# Mutating an antibody Fv against a DUF2442 domain-containing protein

The target is a DUF2442 domain-containing protein from unclassified Bacteroidota.

Target sequence: MNENDYKPVAVTSVKTLDDYKIELTFDDGCTKIVDLKPLLNKSITEPLKKPDYFSQVKIDNFGGIYWPNTYDICPDFLRYYI

Starting Fv, numbered sequentially along each chain: VH: QVQLQESGPGLVKPSETLSLTCTVSGGSISSFNYLWGWIRQPPGKGLEWIGSIRYNGYANYNPSLKSRVTISVDTSKNQFSLKMNSMTAADTAVYYCARADSHDPGDGGLSRRGYFAYWGQGTLVTVSS VL: QSALTQPPSVSGAPGQRVAISCTGSSANLNDDILVHWYQQLPRTAPKLLIYGNDKRPSGVPDRFSGSQSGTSASLVITGLQPEDEADYFCQSYVYEEQAEVFGTGTKVTVL

A model of the two together, with the target as the first chain:
Amino acid sequence: MNENDYKPVAVTSVKTLDDYKIELTFDDGCTKIVDLKPLLNKSITEPLKKPDYFSQVKIDNFGGIYWPNTYDICPDFLRYYI
Amino acid sequence: QVQLQESGPGLVKPSETLSLTCTVSGGSISSFNYLWGWIRQPPGKGLEWIGSIRYNGYANYNPSLKSRVTISVDTSKNQFSLKMNSMTAADTAVYYCARADSHDPGDGGLSRRGYFAYWGQGTLVTVSS
Amino acid sequence: QSALTQPPSVSGAPGQRVAISCTGSSANLNDDILVHWYQQLPRTAPKLLIYGNDKRPSGVPDRFSGSQSGTSASLVITGLQPEDEADYFCQSYVYEEQAEVFGTGTKVTVL
Repeated sequence: MNENDYKPVAVTSVKTLDDYKIELTFDDGCTKIVDLKPLLNKSITEPLKKPDYFSQVKIDNFGGIYWPNTYDICPDFLRYYI
Repeated sequence: QVQLQESGPGLVKPSETLSLTCTVSGGSISSFNYLWGWIRQPPGKGLEWIGSIRYNGYANYNPSLKSRVTISVDTSKNQFSLKMNSMTAADTAVYYCARADSHDPGDGGLSRRGYFAYWGQGTLVTVSS
Repeated sequence: QSALTQPPSVSGAPGQRVAISCTGSSANLNDDILVHWYQQLPRTAPKLLIYGNDKRPSGVPDRFSGSQSGTSASLVITGLQPEDEADYFCQSYVYEEQAEVFGTGTKVTVL
């Protein structure tokens, strides 16, 4: 996978939906719904299975998203790889 | 292996702006796996994080310095840069650039923090009339 | 605002054990925040020594070990060698400020 083939992006808004989905807007104007359920397969992602915890996602200063226990996902992955 | 090298003036007059560049070789700055940081060390003193930047151009800064610091990235030159306004004698220090690696790589690479695995050799910046 | 406090200096004879503490608050040092350690030999750049509380990068001798509990972290050097005479810094993260923070630094002297 060649990271140089894609325009770098940042998340500008995040909204949680049902069933471990999120709606994202990026600084290139794209809006996208991503399904995070396939990623909830590690000990660090176990808290995200609780809906109240899942909804606590925030945008970091680098344009990624993160949860209180420090699990994070970079914006390029969200935009181009899921 | 990745290498980082700081470049810029070693002497800056009080109230003027410091401008430093870090040139990255042996690897690409255009990677969602890393952050690129600036750290300084006054002579005989400890380390102070100035800020870090992701290759998307988004940067994060030490709150005590944020009002006068800008970090930028030029992916076409494989470089990132530091500008620090309103320099004073207290800003005399060795300035390092460094690459931060993820301590807990998830599915999506490094989004906000890591540990500084590779450092430049540092450049002394003296603020003097 | 948030500081990581280290003793200014520690010393030991060759072959002895020394420990360097890194003390913070719940805001910058807790069980969800990983601590990293750097060694800085005289007139050189810092070098990563321990990451993720207790992991050694390739090339770091196993006489260096790290641990973290509560608002404290520790770097332990066993079998102290003359070449271990250096400054040592811990590093963590202030979650609310999204800011990296280094400890105050500890000079290790080998007697």

Nothing here is measured in the lab: every structure and every effect on binding is a computed prediction.

## VH Y55D/R113Y

VH Y55 lies against target P8 and hydrogen-bonds to D76, while VH R113 only grazes target T70. The mutant is predicted to bind far worse than the start, with no reliable pose. Aspartate would put a negative charge beside target D76, a plausible cause, though the two mutations cannot be separated.

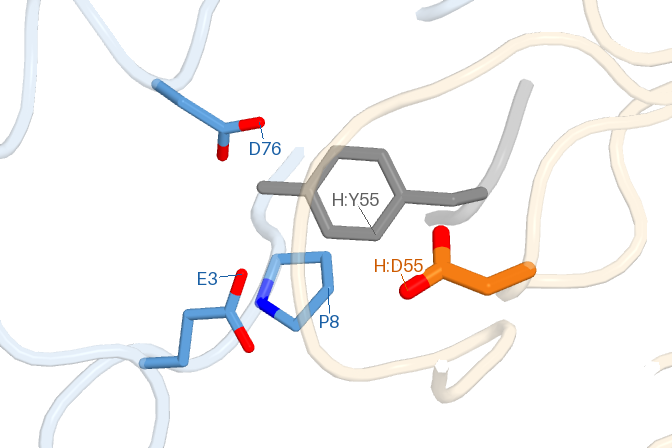
VH Y55D, with the old side chain gray, the new one orange, and target E3, P8 and D76 blue. In every panel, a dashed line is a polar contact in that particular model; only those that persist from model to model count as bonds in the text.

## VH R54S/Y58V

Both old residues flank target F62. VH R54 also touches target P75 and forms a salt bridge with D76, and VH Y58 covers target A10 and hydrogen-bonds to D27. Predicted binding is much worse, and the placement is uncertain. The short replacements probably reach neither aspartate and leave F62 less enclosed.

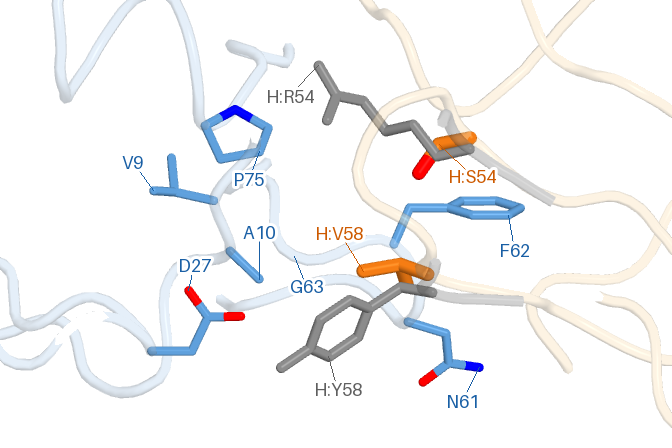
VH R54S/Y58V laid onto the earlier pose, near target A10, D27, F62 and P75.

## VH D104N/G108K/S111G

In CDR-H3, VH G108 makes a main-chain hydrogen bond with target C74, VH S111 brushes target D72, and VH D104 has no steady partner. This mutant is predicted to bind far worse. No dependable pose emerges, but removing one glycine and adding another may reshape a loop that binds through its backbone.

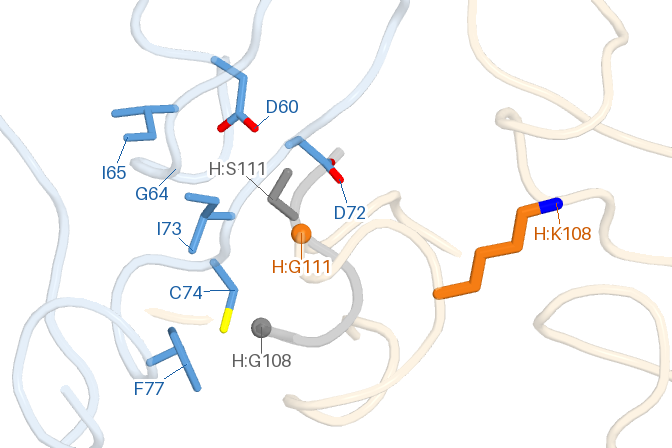
VH G108K/S111G beside target D60, D72, I73 and C74.

## VH F32M/D107N

VH F32 spreads across target M1, E3, C74, D76 and Y81, and VH D107 forms a salt bridge with target K42. The pair is predicted to bind better and becomes the running best.

Methionine keeps to target C74, D76 and Y81, leaving the N-terminus. Asparagine gives up the salt bridge but hydrogen-bonds to target Y71 and the D72 backbone, resting against I73 and F77. A neutral amide may sit more easily on this partly hydrophobic patch, although either mutation could supply the gain.

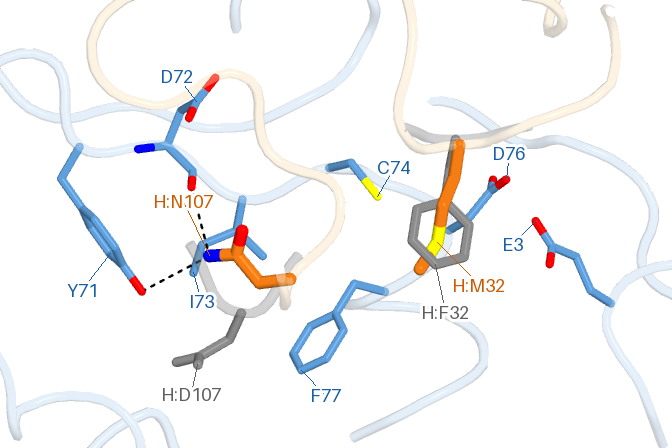
VH F32M/D107N with target Y71, D72, I73, C74, D76 and F77.

## VH L35G/Y58M

VH L35 and VH Y58 both contact target F62, the tyrosine also reaching A10 and D27. Against the running best, the mutant is predicted to bind far worse and has no convincing pose. Glycine likely opens a hole beside F62, and methionine lacks the hydroxyl that bonds to D27.

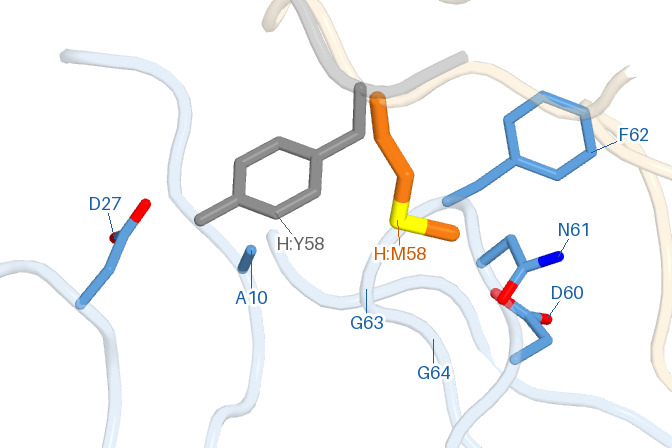
VH Y58M laid onto the earlier pose, near target A10, D27 and F62.

## VH M32Y/Y55H/G106L

VH M32 sits on target C74, D76 and Y81, VH Y55 engages target P8 and D76, and VH G106 skims target F77. Predicted binding is far worse. With no trustworthy pose the cause is open: histidine may fall short of D76, or the bulk added at the other positions may crowd the interface.

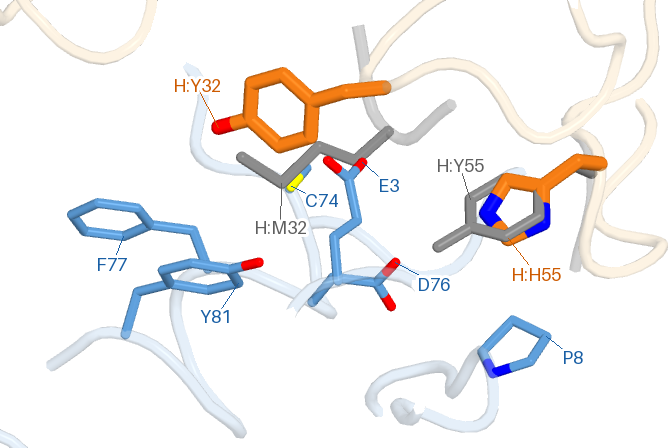
VH M32Y/Y55H laid onto the earlier pose, near target P8, C74, D76 and Y81.

## VH A100I and VL Y95L/Q98E

VH A100 makes no lasting target contact. VL Y95 leans on target Y66 and T70, and VL Q98 lies against target D60 and N61, bonding to the N61 backbone. The mutant is predicted to bind better, and all three mutations are carried forward.

Leucine now meets target Y66 and P68, glutamate keeps the backbone bond and the D60 contact, and isoleucine stays off the target. These contacts do not explain the gain, particularly with glutamate beside an aspartate.

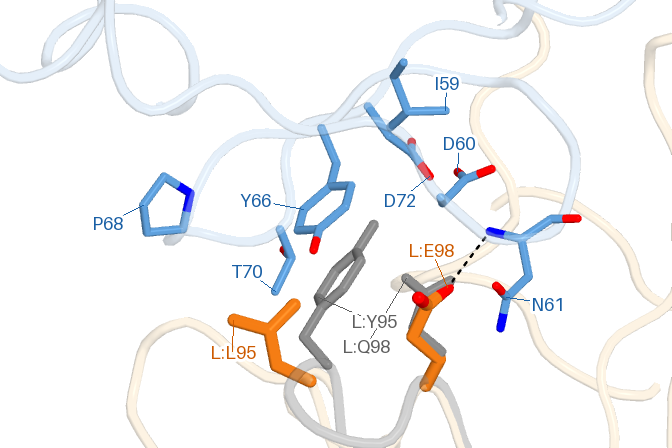
VL Y95L/Q98E with target D60, N61, Y66, P68 and T70.

## VH G109K/R113H

VH G109 lightly touches target D72, I73 and C74. In the running best, VH R113 lies along target I44 and T70 and hydrogen-bonds to the threonine. This pair is predicted to bind worse.

Both new residues only graze the target. VH R112 picks up target D60 and F62, but VH S111 leaves F62, and the backbone bonds from VH N107 to target C74 and VH L110 to target D72 disappear. CDR-H3 seems to slip along the target strand.

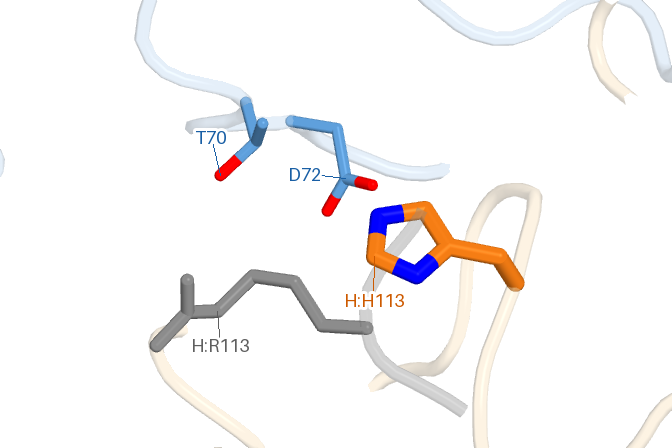
VH R113H near target T70 and D72, with the old binder laid onto the new pose.

## VH M32V/S52Y/N60Y

VH M32 covers target C74, D76 and Y81. VH S52 and VH N60 border target F62, the asparagine also hydrogen-bonding to N61. The mutant is predicted to bind much worse and cannot be placed reliably. Two added rings probably overfill the space around F62, and valine may lack methionine's reach.

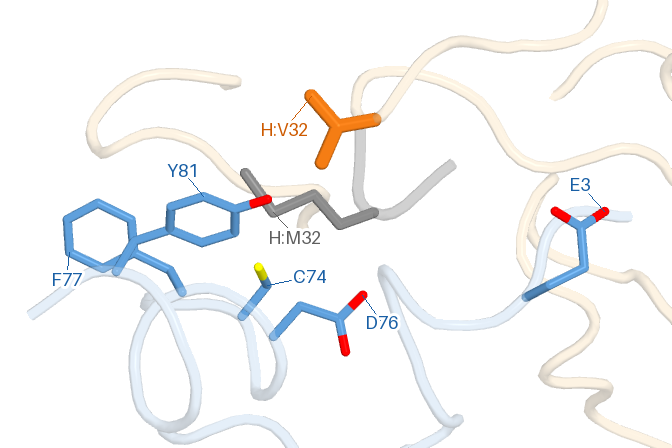
VH M32V beside target C74, D76 and Y81.

## VH L35W/N107L

VH L35 touches target F62. VH N107 hydrogen-bonds to target Y71 and the C74 backbone and contacts I73 and F77. Predicted binding is far worse, without a settled pose. Leucine's side chain cannot hydrogen-bond, and tryptophan may crowd F62. Taken with the glycine mutant, this suggests that VH 35 needs a medium-sized side chain.

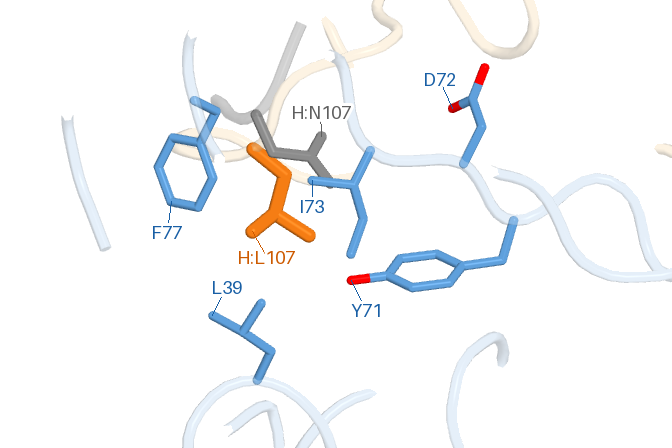
VH N107L among target Y71, D72, I73 and F77.

## VH R112I and VL E98R

VH R112 rests on target Y66 and T70, while VL E98 sits against target D60 and bonds to the N61 backbone. This mutant is predicted to bind better and takes over as the running best.

Isoleucine contacts target D60, Y66, T70 and D72, with its backbone bonded to D72. The new arginine hydrogen-bonds to target N61, Y66 and the I59 backbone. The bond to target C74 passes from VH N107 to VH G108, and the asparagine loses target Y71 and F77. Compact packing and removal of a negative charge beside D60 may both contribute.

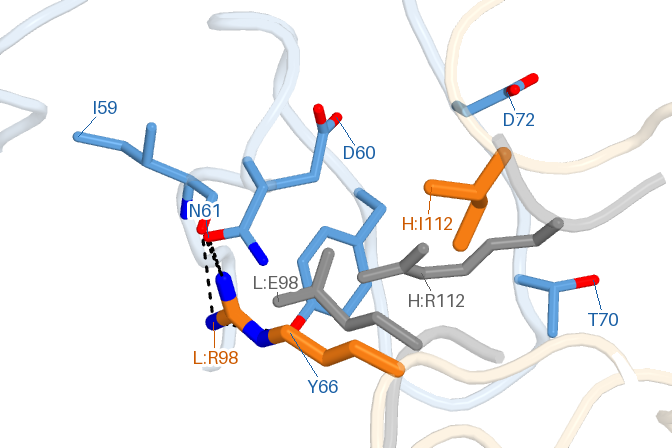
VH R112I and VL E98R with target I59, D60, N61, Y66, T70 and D72.

## VH S52M/I112N

VH S52 abuts target F62, and VH I112 occupies the patch formed by target D60, Y66, T70 and D72. The prediction is for worse binding.

Methionine still touches F62. Asparagine bonds to the T70 backbone and keeps the main-chain bond to D72, but leaves D60 and Y66. Despite gains elsewhere, the bonds from VH N60 to target N61 and VH G108 to target C74 are lost. Reduced nonpolar packing and crowding near F62 are both plausible causes.

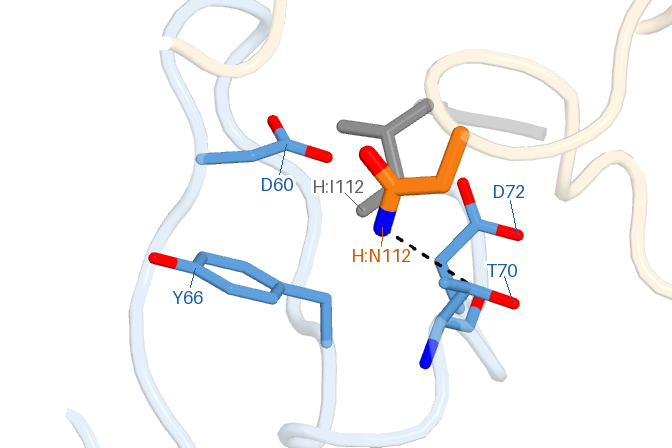
VH I112N facing target D60, Y66, T70 and D72.

## VH M32H/N107D/I112N

VH M32 lies on target C74, D76 and Y81, VH N107 now rests on target K42, and VH I112 covers the target Y66 patch. Together the mutations give far worse predicted binding.

Histidine keeps methionine's partners, and aspartate restores the K42 salt bridge while engaging target Y71 and F77. However, VH N112 again abandons target D60 and Y66, and VH G108 loses its bond to target C74. The added polar contacts apparently cannot replace that packing and backbone pairing.

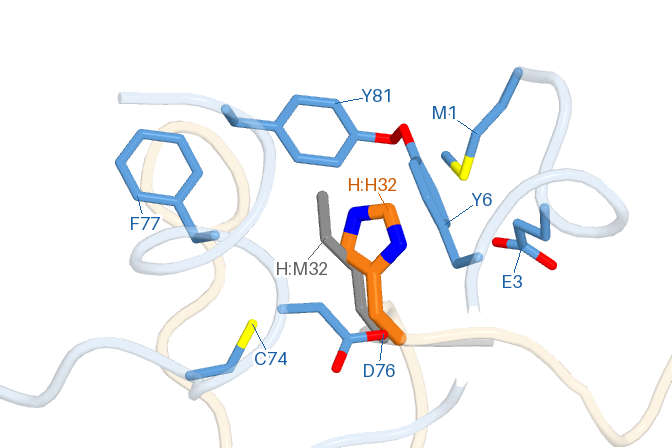
VH M32H beside target C74, D76, F77 and Y81.

## VH A59Q and VL D32F

VH A59 has only glancing contact with target N61 and F62, and VL D32 touches target N69. The mutant is predicted to bind far worse, with no credible pose. Phenylalanine may suit the polar N69 site poorly, but such modest contacts do not explain so large a loss.

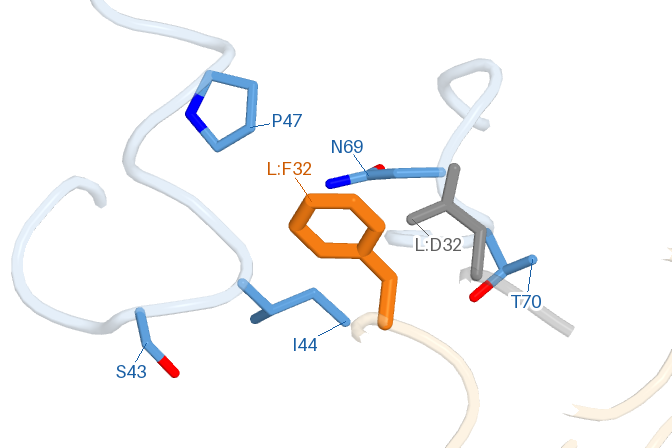
VL D32F near target I44, N69 and T70.

## VH Y55R/I112W

VH Y55 lies against target P8 and bonds to D76, and VH I112 spans target D60, Y66, T70 and D72. Binding is predicted to be much worse.

Arginine keeps P8 and forms a salt bridge with D76, while tryptophan holds D60 and Y66 but loses T70 and D72. The bonds from VH G108 to target C74 and VL R98 to target I59 also go. The large indole may push the loops away, though the arginine could share the blame.

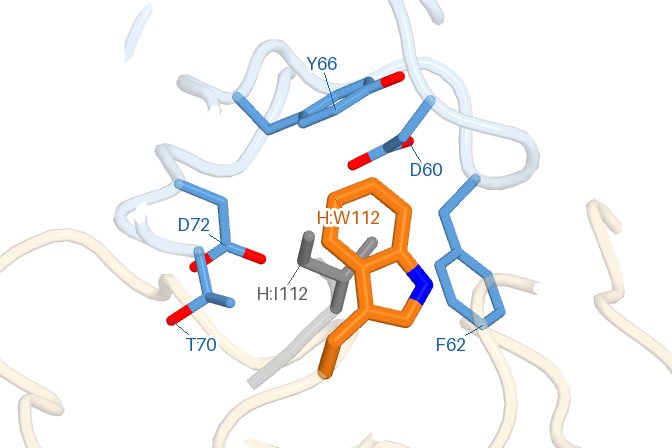
VH I112W among target D60, Y66, T70 and D72.

## VH S28I/S52N/Y58H

VH S28 just reaches target N4, VH S52 touches target F62, and VH Y58 contacts target A10, D27 and F62. The mutant is predicted to bind far worse, and its pose is unreliable. Histidine may be too short to reach D27, and asparagine, like the other replacements at VH 52, adds bulk beside F62.

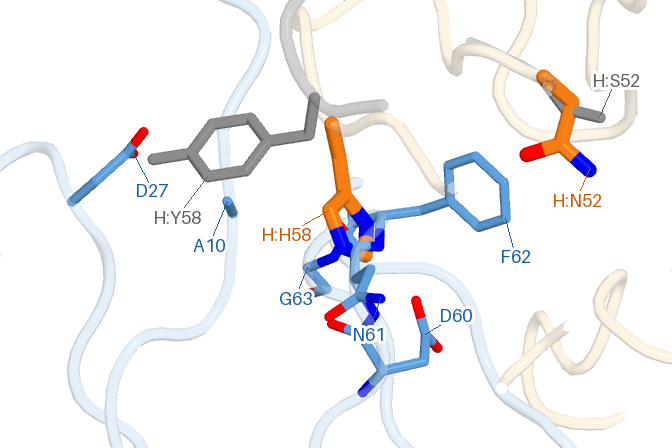
VH S52N/Y58H laid onto the earlier pose, near target A10, D27 and F62.

## VH I53F/Y58R

VH I53 grazes target F62, while VH Y58 lies over target A10 and F62 and bonds to D27. Predicted binding is far worse, with no well-defined complex. Arginine could in principle pair with D27, so the tyrosine's ring may matter as well as its hydroxyl, though phenylalanine might independently distort CDR-H2.

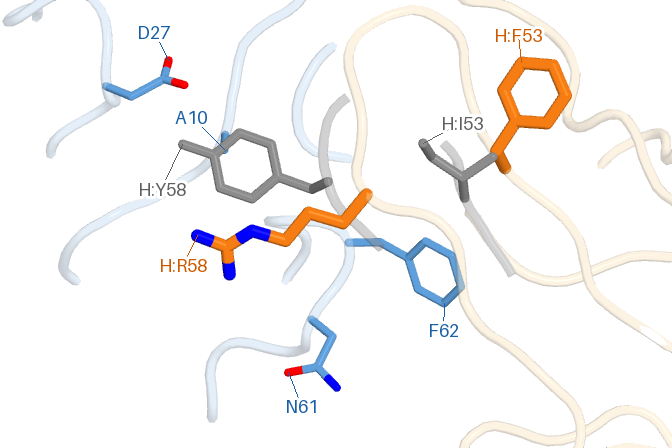
VH I53F/Y58R with target A10, D27, N61 and F62.

## VH M32N and VL D32S

VH M32 contacts target C74, D76 and Y81, and VL D32 meets target N69. This mutant is predicted to bind far worse. Asparagine only skims methionine's partners, and serine only skims target N69 and T70. Shortening both side chains probably loosens two separate parts of the interface.

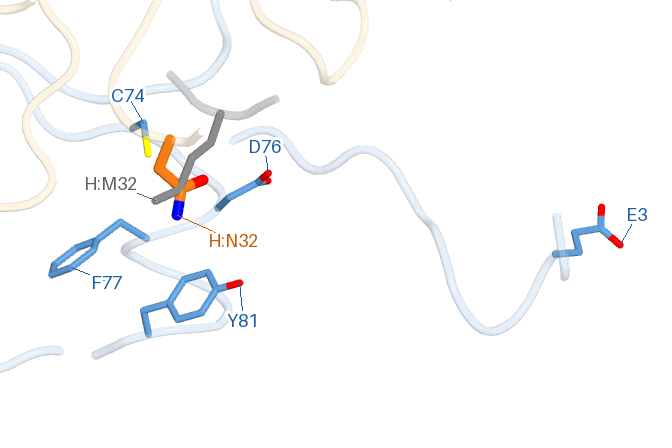
VH M32N facing target C74, D76 and Y81.

## The final design and what the target wants

The overall best carries VH F32M/A100I/D107N/R112I and VL Y95L/Q98R. It is predicted to bind far better than the start, with a confidently modelled interface.

Final sequence: VH: QVQLQESGPGLVKPSETLSLTCTVSGGSISSMNYLWGWIRQPPGKGLEWIGSIRYNGYANYNPSLKSRVTISVDTSKNQFSLKMNSMTAADTAVYYCARIDSHDPGNGGLSIRGYFAYWGQGTLVTVSS VL: QSALTQPPSVSGAPGQRVAISCTGSSANLNDDILVHWYQQLPRTAPKLLIYGNDKRPSGVPDRFSGSQSGTSASLVITGLQPEDEADYFCQSYVLEERAEVFGTGTKVTVL

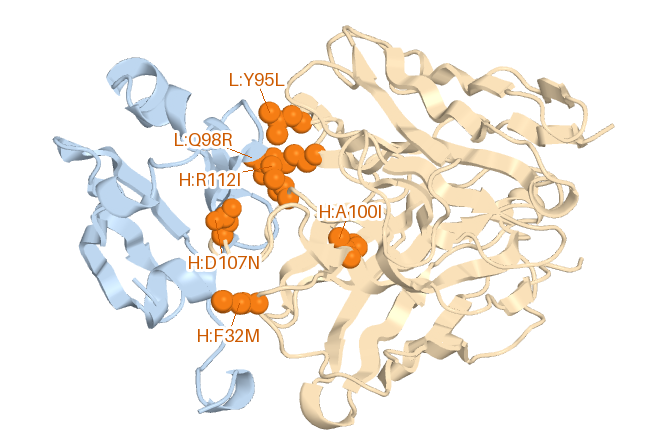
The final complex, with the target pale blue, the binder pale orange, and side chains that differ from the start as orange spheres.

No mutation is tried alone, so preferences at single positions are inferences. The predictions favor a close-fitting cradle for target F62, built from VH L35, S52, R54, Y58 and N60, with a medium aliphatic at 35 and a small residue at 52. Around it, VH R54 and Y55 hold target D76, VH Y58 bonds to target D27, and VH N56 bonds to the target backbone.

They also favor a CDR-H3 whose backbone bonds to target D72 and C74, with glycine at VH 108, neutral asparagine at VH 107, compact isoleucine at VH 112 and arginine at VH 113. Flexible, nonpolar methionine at VH 32 suits target C74, D76 and Y81. VL L95 and VL R98 suit the surface around target Y66, and VL D32 is best left beside target N69.

The changes to avoid, as modelled, are hollowing or overfilling the F62 cradle, replacing the tyrosines at VH 55 and 58, and putting short polar or aromatic side chains at VH 32 or 112. A new salt bridge is no assurance of better predicted binding when packing and backbone hydrogen bonds are lost alongside it.